# Designing an antibody against the C-deglycosylation enzyme beta subunit

The target is the beta subunit of a bacterial C-deglycosylation enzyme.

Target sequence: MFDNYVFSENSCKNVLNKDGKIDGFQMKTLITYYRGVPVSMVHDVRVEVDGVEVPRESIKFSPNGEDYFTLDEMETVTTYRWEYGEEATVFVEREGGLSKGEHDVKLTTVLRVAYIPVPFEGTRTRKVVIE

Starting antibody Fv: VH: QVQLQQSGPRLVRPSQTLSLTCAISGDSISSRYHLWSWIRQSPSRGLEWLGRTSVYYGGENDYAVSVKSRITVNPDTSRNQFTLQLNSVTPEDTALYYCAREEMTPYAIIFDYWGQGTLVTVSS VL: QSALTQPASVSGSPGQSITISCTGTSSDVGKHLRATWYQQHPDKAPKVLLYYVSKPPSGVSSRFSGSKSGNTASLTISGLQAEDQADYHCSSLTSSGVNVFGGGTKLTVL

Predicted structure:
Amino acid sequence: MFDNYVFSENSCKNVLNKDGKIDGFQMKTLITYYRGVPVSMVHDVRVEVDGVEVPRESIKFSPNGEDYFTLDEMETVTTYRWEYGEEATVFVEREGGLSKGEHDVKLTTVLRVAYIPVPFEGTRTRKVVIE
Amino acid sequence: QVQLQQSGPRLVRPSQTLSLTCAISGDSISSRYHLWSWIRQSPSRGLEWLGRTSVYYGGENDYAVSVKSRITVNPDTSRNQFTLQLNSVTPEDTALYYCAREEMTPYAIIFDYWGQGTLVTVSS
Amino acid sequence: QSALTQPASVSGSPGQSITISCTGTSSDVGKHLRATWYQQHPDKAPKVLLYYVSKPPSGVSSRFSGSKSGNTASLTISGLQAEDQADYHCSSLTSSGVNVFGGGTKLTVL
Repeated sequence: MFDNYVFSENSCKNVLNKDGKIDGFQMKTLITYYRGVPVSMVHDVRVEVDGVEVPRESIKFSPNGEDYFTLDEMETVTTYRWEYGEEATVFVEREGGLSKGEHDVKLTTVLRVAYIPVPFEGTRTRKVVIE
Repeated sequence: QVQLQQSGPRLVRPSQTLSLTCAISGDSISSRYHLWSWIRQSPSRGLEWLGRTSVYYGGENDYAVSVKSRITVNPDTSRNQFTLQLNSVTPEDTALYYCAREEMTPYAIIFDYWGQGTLVTVSS
Repeated sequence: QSALTQPASVSGSPGQSITISCTGTSSDVGKHLRATWYQQHPDKAPKVLLYYVSKPPSGVSSRFSGSKSGNTASLTISGLQAEDQADYHCSSLTSSGVNVFGGGTKLTVL
């Protein structure tokens, strides 16, 4: 099932900022469509940690691992593309990131492709171990 | 078990329309992450992808540039089948025609199930 | 003219290894070459051997392996057997969702 690739295996980790402090965590995702789309067609991204959904405003999406957009900003981003078969990064802002130990992390992505009335939703939960 | 069963005439006269049907069993034409294609094969050109339709994804069909002006691929959800229509045929359209299911993976498209093939001869 | 170029034929003896190449001739196909390989015996439809350059579907022998260098993908068949005599096709998807096939390679096992 394609949903198995929504959340890339072994991709979830805490992220250090420029000051050396953990300011969130990230994971990788692959597109659920047979061709690339502009970032503006990524309708929604949702993340749950241990059954609790993170705040929407804490989520950033990057199609290239370098340029990050909030979910609100993405609606107008037509010049950056998420290409088929290329990993995008989902970053969640959270002071201290994920605590040490096991977590169930659920990633959901929703595409709304132009001229197609039904959104393409993919979801996957993975067990993540933070050391 | 998925099976694709082709039907249609094997002889078509020049300038007429070639029409073939692919009936699907063991799967739905609307199944997730699948697209439905026509491919033909000839000694001079090898395998040549012609076009596809998708009920699941919707949107416009995709067609090969070489046939885009003459081709239509239509799904029929009530009969769980899809058709090829190729207009204004010439002897250059003589080939073995296959229907195939496209399995979308995150990395590549695979043609995982094929019809039995229909050898269509275009001749007067 | 195909956007994917394959040699017309290759040959080998039982037990040898052979390699079949597939080269993207346009910038779209060459830059994003994600080769899928099919084996086709006479009077049969093609059967997938490898996708995304090197990934086998379930049930495909480990004697079939794939690689890519630049805009050229390679299918290698090790331990060549008589039943490997067949036509071999590569394919790729363009960025616009169009499928393209190479011209095919006839493998003869001597």

The target site consists mostly of loops. It offers aromatic side chains (F2, Y5, Y33, Y34, Y84, F120), the positive R35 and an acidic stretch (E83, E86, E87).

Binder residues always carry VH or VL, and unprefixed residues belong to the target. Numbering is sequential along each chain. All structures and outcomes here are computed predictions, and no experiment backs them.

## Mutant 1: VH R32N, T105Y and P106E

In CDR-H1, VH R32 forms a salt bridge with D3. In CDR-H3, VH T105 makes a backbone hydrogen bond to Y84, and VH P106 rests against Y5. There is reason to expect that these changes weaken binding. No reliable pose emerges, so losing the charge pair or the proline's rigidity is only a possible cause.

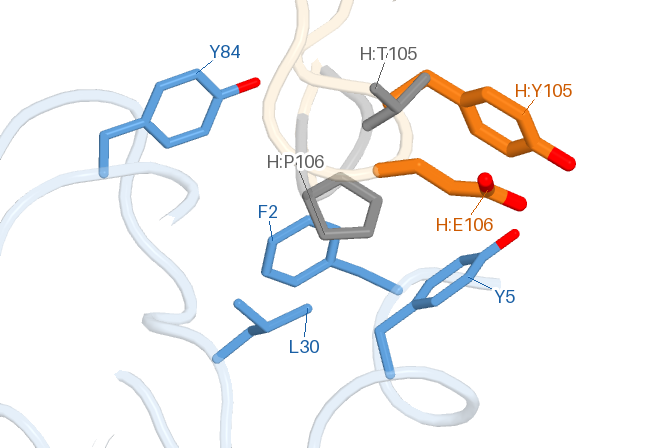
VH P106E and T105Y are overlaid on the earlier pose near F2, Y5, L30 and Y84, with old side chains gray, new ones orange and target residues blue. The close-ups each come from a single predicted structure, whose polar contacts are dashed; some don't hold up in repeat predictions, and the text doesn't count them.

## Mutant 2: VL R34Q

VL R34, in CDR-L1, pairs with E86. Swap in glutamine and the antibody is predicted to bind about as well as the start. Glutamine only grazes Y84 and G85, suggesting that this salt bridge adds little. The start remains the best design so far.

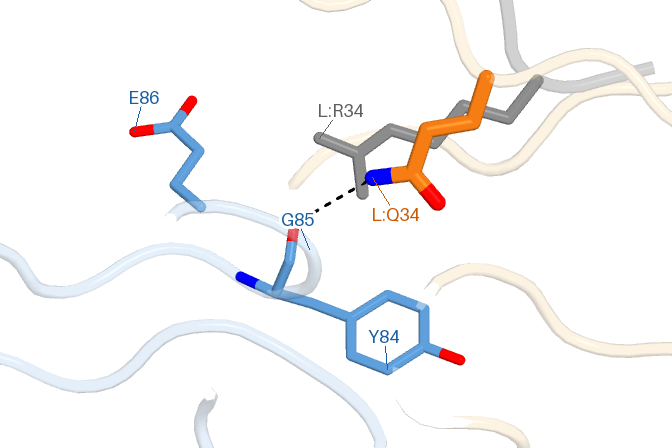
VL R34Q is shown with Y84, G85 and E86.

## Mutant 3: VH Y33L and I109F

VH Y33 lies against F2 and hydrogen-bonds to D3, while VH I109 in CDR-H3 brushes Y34 and Y84. Our model estimates that the pair diminishes binding. The pose is uncertain, so contacts cannot explain why.

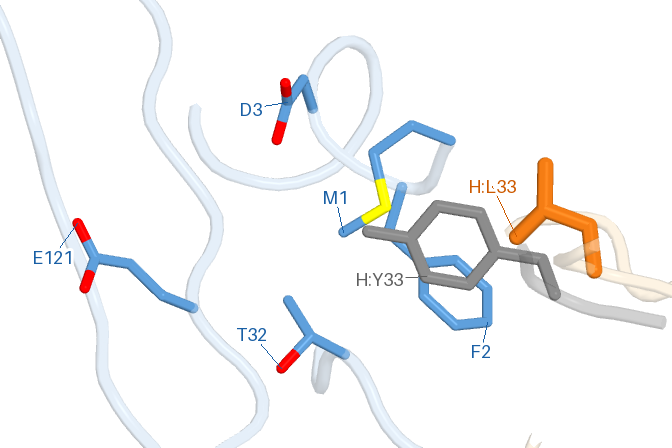
VH Y33L is shown with M1, F2, D3, T32 and E121.

## Mutant 4: VH G58V, VH A108G and VL R34Y

VH G58 in CDR-H2 grazes I116, VH A108 in CDR-H3 makes a backbone hydrogen bond to Y84, and VL R34 pairs with E86. Predicted affinity goes down, with no dependable pose. Since glutamine is tolerated at VL 34, the missing charge alone seems an unlikely cause.

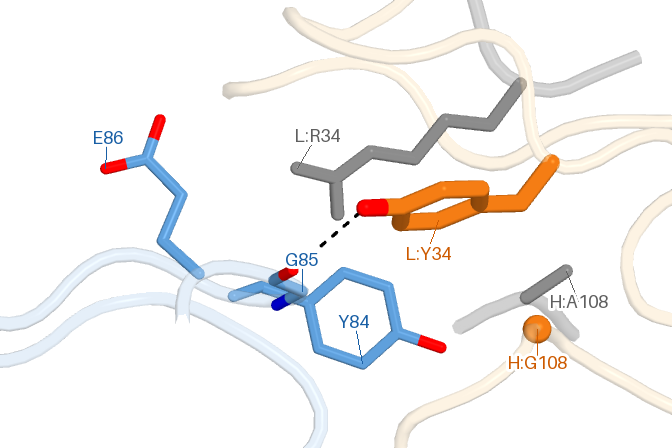
VL R34Y and VH A108G are shown with Y84, G85 and E86.

## Mutant 5: VH Y56V, VH A108Y and VL S96Y

VH Y56 in CDR-H2 leans on F120, VH A108 bonds to Y84, and VL S96 in CDR-L3 just reaches R35. What these changes produce is weaker predicted binding. The antibody cannot be placed confidently, though valine may cover F120 poorly, or the added tyrosines may crowd the interface.

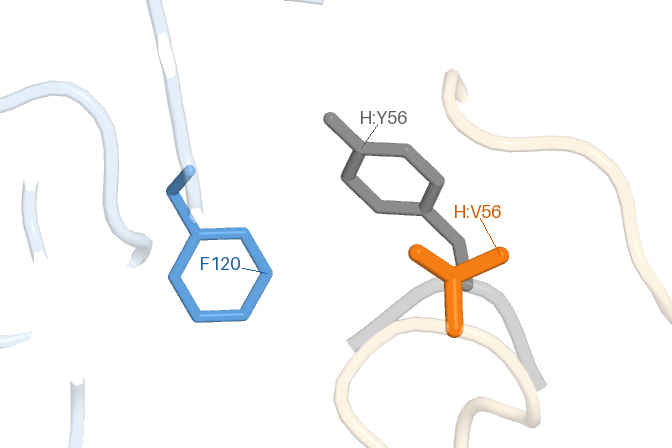
VH Y56V is shown with F120.

## Mutant 6: VH Y57R and VL R34P

VH Y57 in CDR-H2 nestles among Y33, Y34 and F120, and VL R34 pairs with E86. Introducing these changes decreases predicted affinity and leaves the pose unresolved. Arginine may suit the aromatic cluster poorly, or proline may distort CDR-L1.

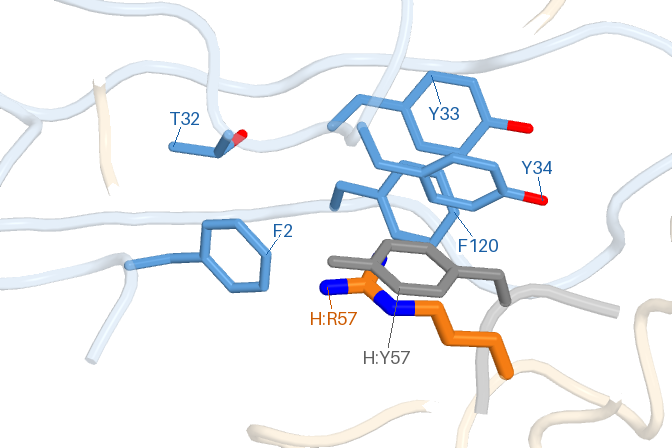
VH Y57R is shown with F2, T32, Y33, Y34 and F120.

## Mutant 7: VH Y57F and T105I

Still in the starting design, VH Y57 contacts Y33, Y34 and F120, and VH T105 bonds to Y84. There is reason to expect that this pair makes binding far stronger, and it becomes the best design so far.

Phenylalanine keeps the aromatic contacts, while VH I105 makes backbone hydrogen bonds to both Y5 and Y84. Nearby, VH Y107 gains contact with G85 and a hydrogen bond to E87. Each change removes a hydroxyl, which may make burial easier, but neither can be credited alone.

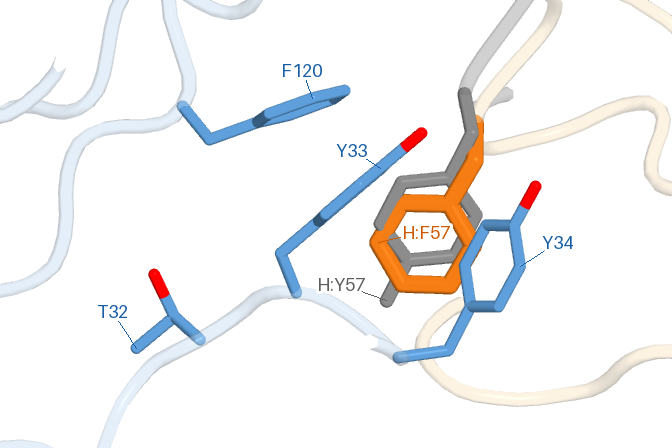
VH Y57F is shown with T32, Y33, Y34 and F120.

## Mutant 8: VH Y33N, VL K31Y and VL G97D

VH Y33 now rests on F2 and T32. VL K31 in CDR-L1 has no lasting contact, and VL G97 in CDR-L3 skims Y34 and R35. Swap in all three and the antibody ends up a stronger predicted binder, so they are carried forward.

VH N33 only brushes M1 and F2. VL Y31 lies against E83 and hydrogen-bonds to it, and VL D97 meets R35, although it sits near the like-charged E83. VL R34 gains a salt bridge to E83, and VL Y52 a hydrogen bond to E86. These gains plausibly outweigh some lost VH packing against Y33, Y34 and G85.

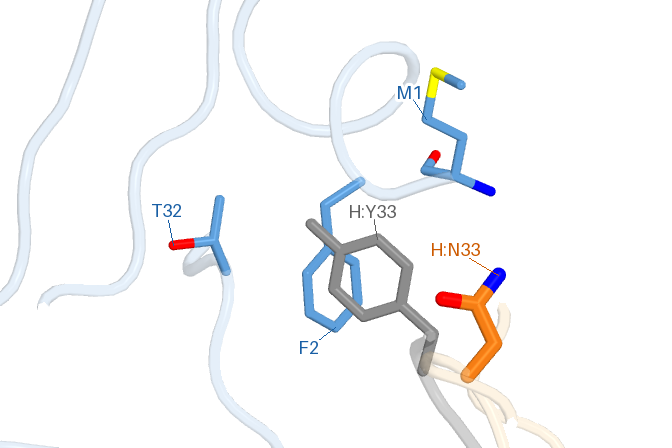
VH Y33N is shown with M1, F2 and T32.

## Mutant 9: VH R32I and I109Y

In the best design so far, VH R32 lies against F2, and VH I109 against Y34 and Y84. Our model estimates that these changes greatly diminish binding, and it finds no reliable pose. Both aromatic replacements at VH 109 accompany losses, hinting at limited room, but neither is tested alone.

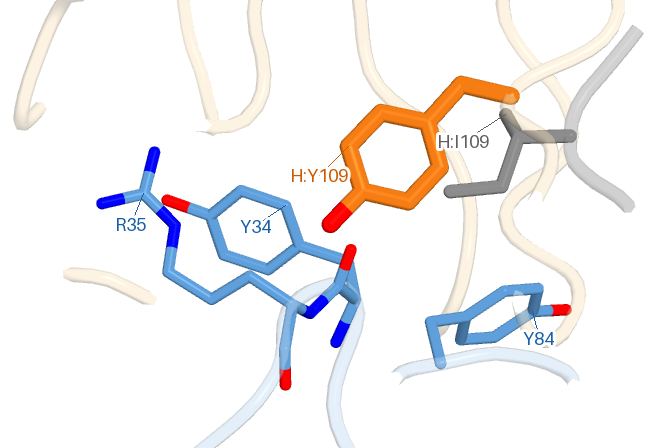
VH I109Y is overlaid on the earlier pose near Y34, R35 and Y84.

## Mutant 10: VH R32I, VH N33V and VL H32E

VH R32 contacts F2, VH N33 grazes M1 and F2, and VL H32 in CDR-L1 rests on E86. Predicted affinity goes down sharply, and the pose is uncertain. Glutamate may be repelled by E86, although VH R32I, shared with the previous mutant, is also suspect.

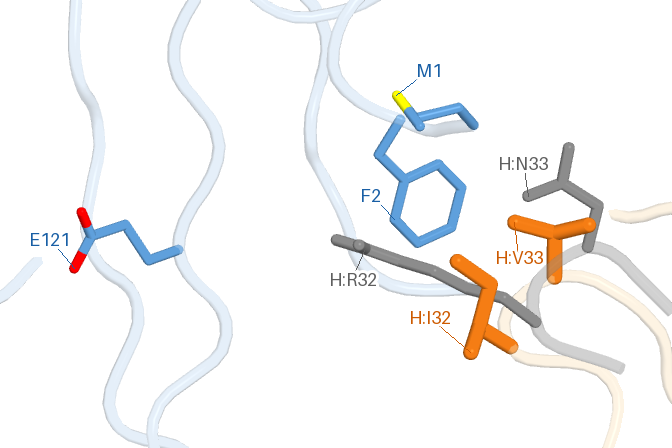
VH N33V and R32I are overlaid on the earlier pose near M1, F2 and E121.

## Mutant 11: VL H32R

VL H32 sits against the acidic E86. What arginine produces here is weaker predicted binding. It forms a salt bridge with E86, and VH M104 gains contact with Y5, but VL R34 loses its bridge to E83 and VL Y52 its bond to E86. The new charge pair apparently costs more than it returns.

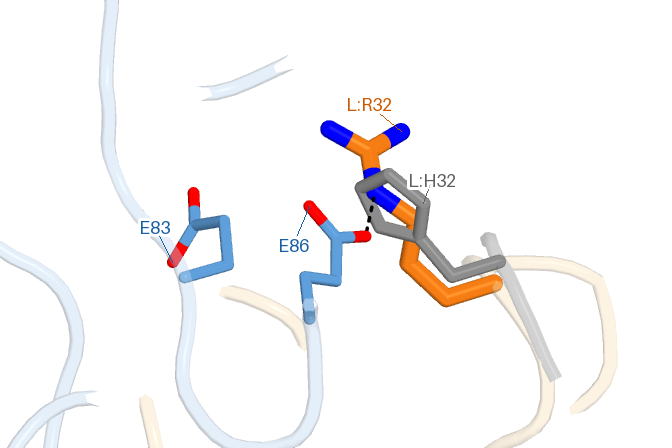
VL H32R is shown with E83 and E86.

## Mutant 12: VH G58E and VL H32I

VH G58 now has no stable contact, while VL H32 touches E86. Introducing these changes greatly decreases predicted affinity. The pose shifts, with VH E58 just reaching I116 and VL I32 holding no contact. VL R34 loses its links to E83 and the Y84 backbone, and VL Y52 its bond to E86. Histidine may help organize this polar network, which would fit all three replacements.

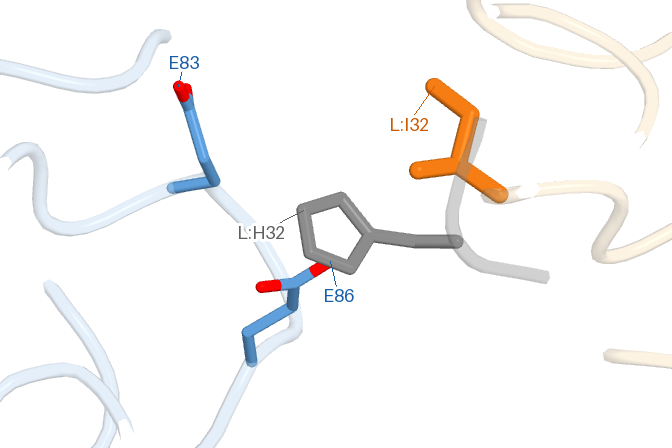
VL H32I is shown with E83 and E86.

## Mutant 13: VL L93R

VL L93 in CDR-L3 touches Y84 in the starting design but has no consistent contact in the best design so far. There is reason to expect that arginine makes binding stronger, and the change is kept.

VL R93 hydrogen-bonds to the Y34 backbone. VL D97 gains a bond to the G36 backbone, while VL R34 loses its bond to that of Y84. The longer, polar side chain probably helps by supplying a hydrogen bond that leucine cannot.

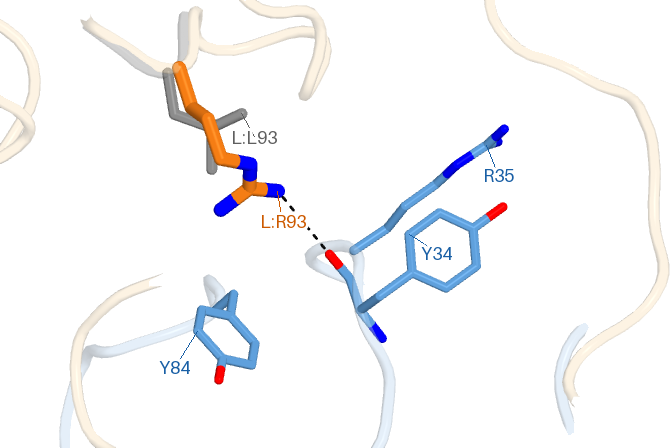
VL L93R is shown with Y34, R35 and Y84.

## Mutant 14: VL N99D

VL N99 in CDR-L3 makes no persistent target contact. Swap in aspartate and the antibody ends up a far weaker predicted binder, without a trustworthy pose. Target contacts do not explain this, though the new charge might disturb the loop.

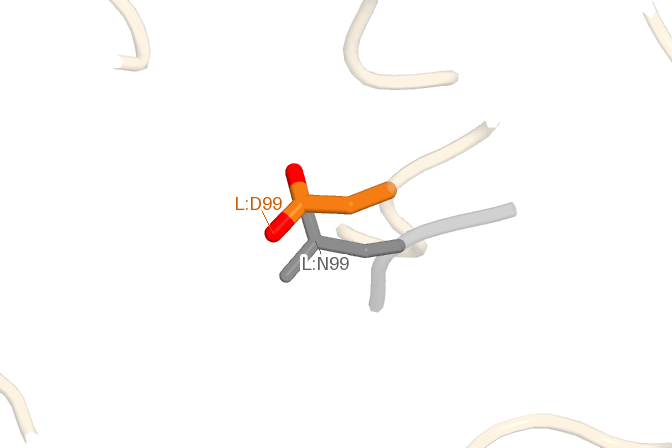
VL N99D is shown with no target residue close enough to draw.

## What this target wants from a binder

The best design overall is mutant 13, whose predicted binding is far stronger than the start's, with a confidently modelled interface. It carries VH Y33N, Y57F and T105I, and VL K31Y, L93R and G97D.

Final design: VH: QVQLQQSGPRLVRPSQTLSLTCAISGDSISSRNHLWSWIRQSPSRGLEWLGRTSVYFGGENDYAVSVKSRITVNPDTSRNQFTLQLNSVTPEDTALYYCAREEMIPYAIIFDYWGQGTLVTVSS VL: QSALTQPASVSGSPGQSITISCTGTSSDVGYHLRATWYQQHPDKAPKVLLYYVSKPPSGVSSRFSGSKSGNTASLTISGLQAEDQADYHCSSRTSSDVNVFGGGTKLTVL

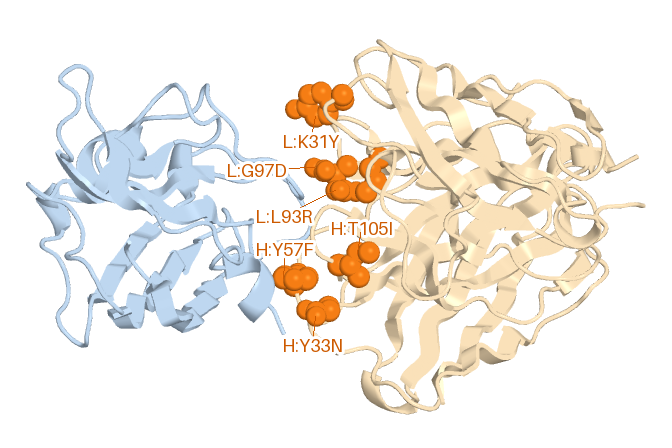
The final complex shows the target in pale blue, the binder in pale orange and side chains that differ from the start as orange spheres.

The predictions favor hydrophobic cover for the target's aromatic residues. That means rings at VH 56 and 57 against F120, and VH M104 and VH I109 against Y34 and Y84. CDR-H3 adds backbone hydrogen bonds to Y5 and Y84, and VH I105 is favored in combination with VH F57.

On the light chain, they favor polar partners: VL Y31, VL H32, VL R34 and VL Y52 around E83 and E86, and VL R93 and VL D97 along the backbone from Y34 to G36. The acidic VH D62 pairs with R35.

They disfavor arginine at VL 32 and aspartate at VL 99. Less certainly, because these changes come in groups, they disfavor replacing VH R32, placing a ring at VH 109 or putting a positive charge at VH 57.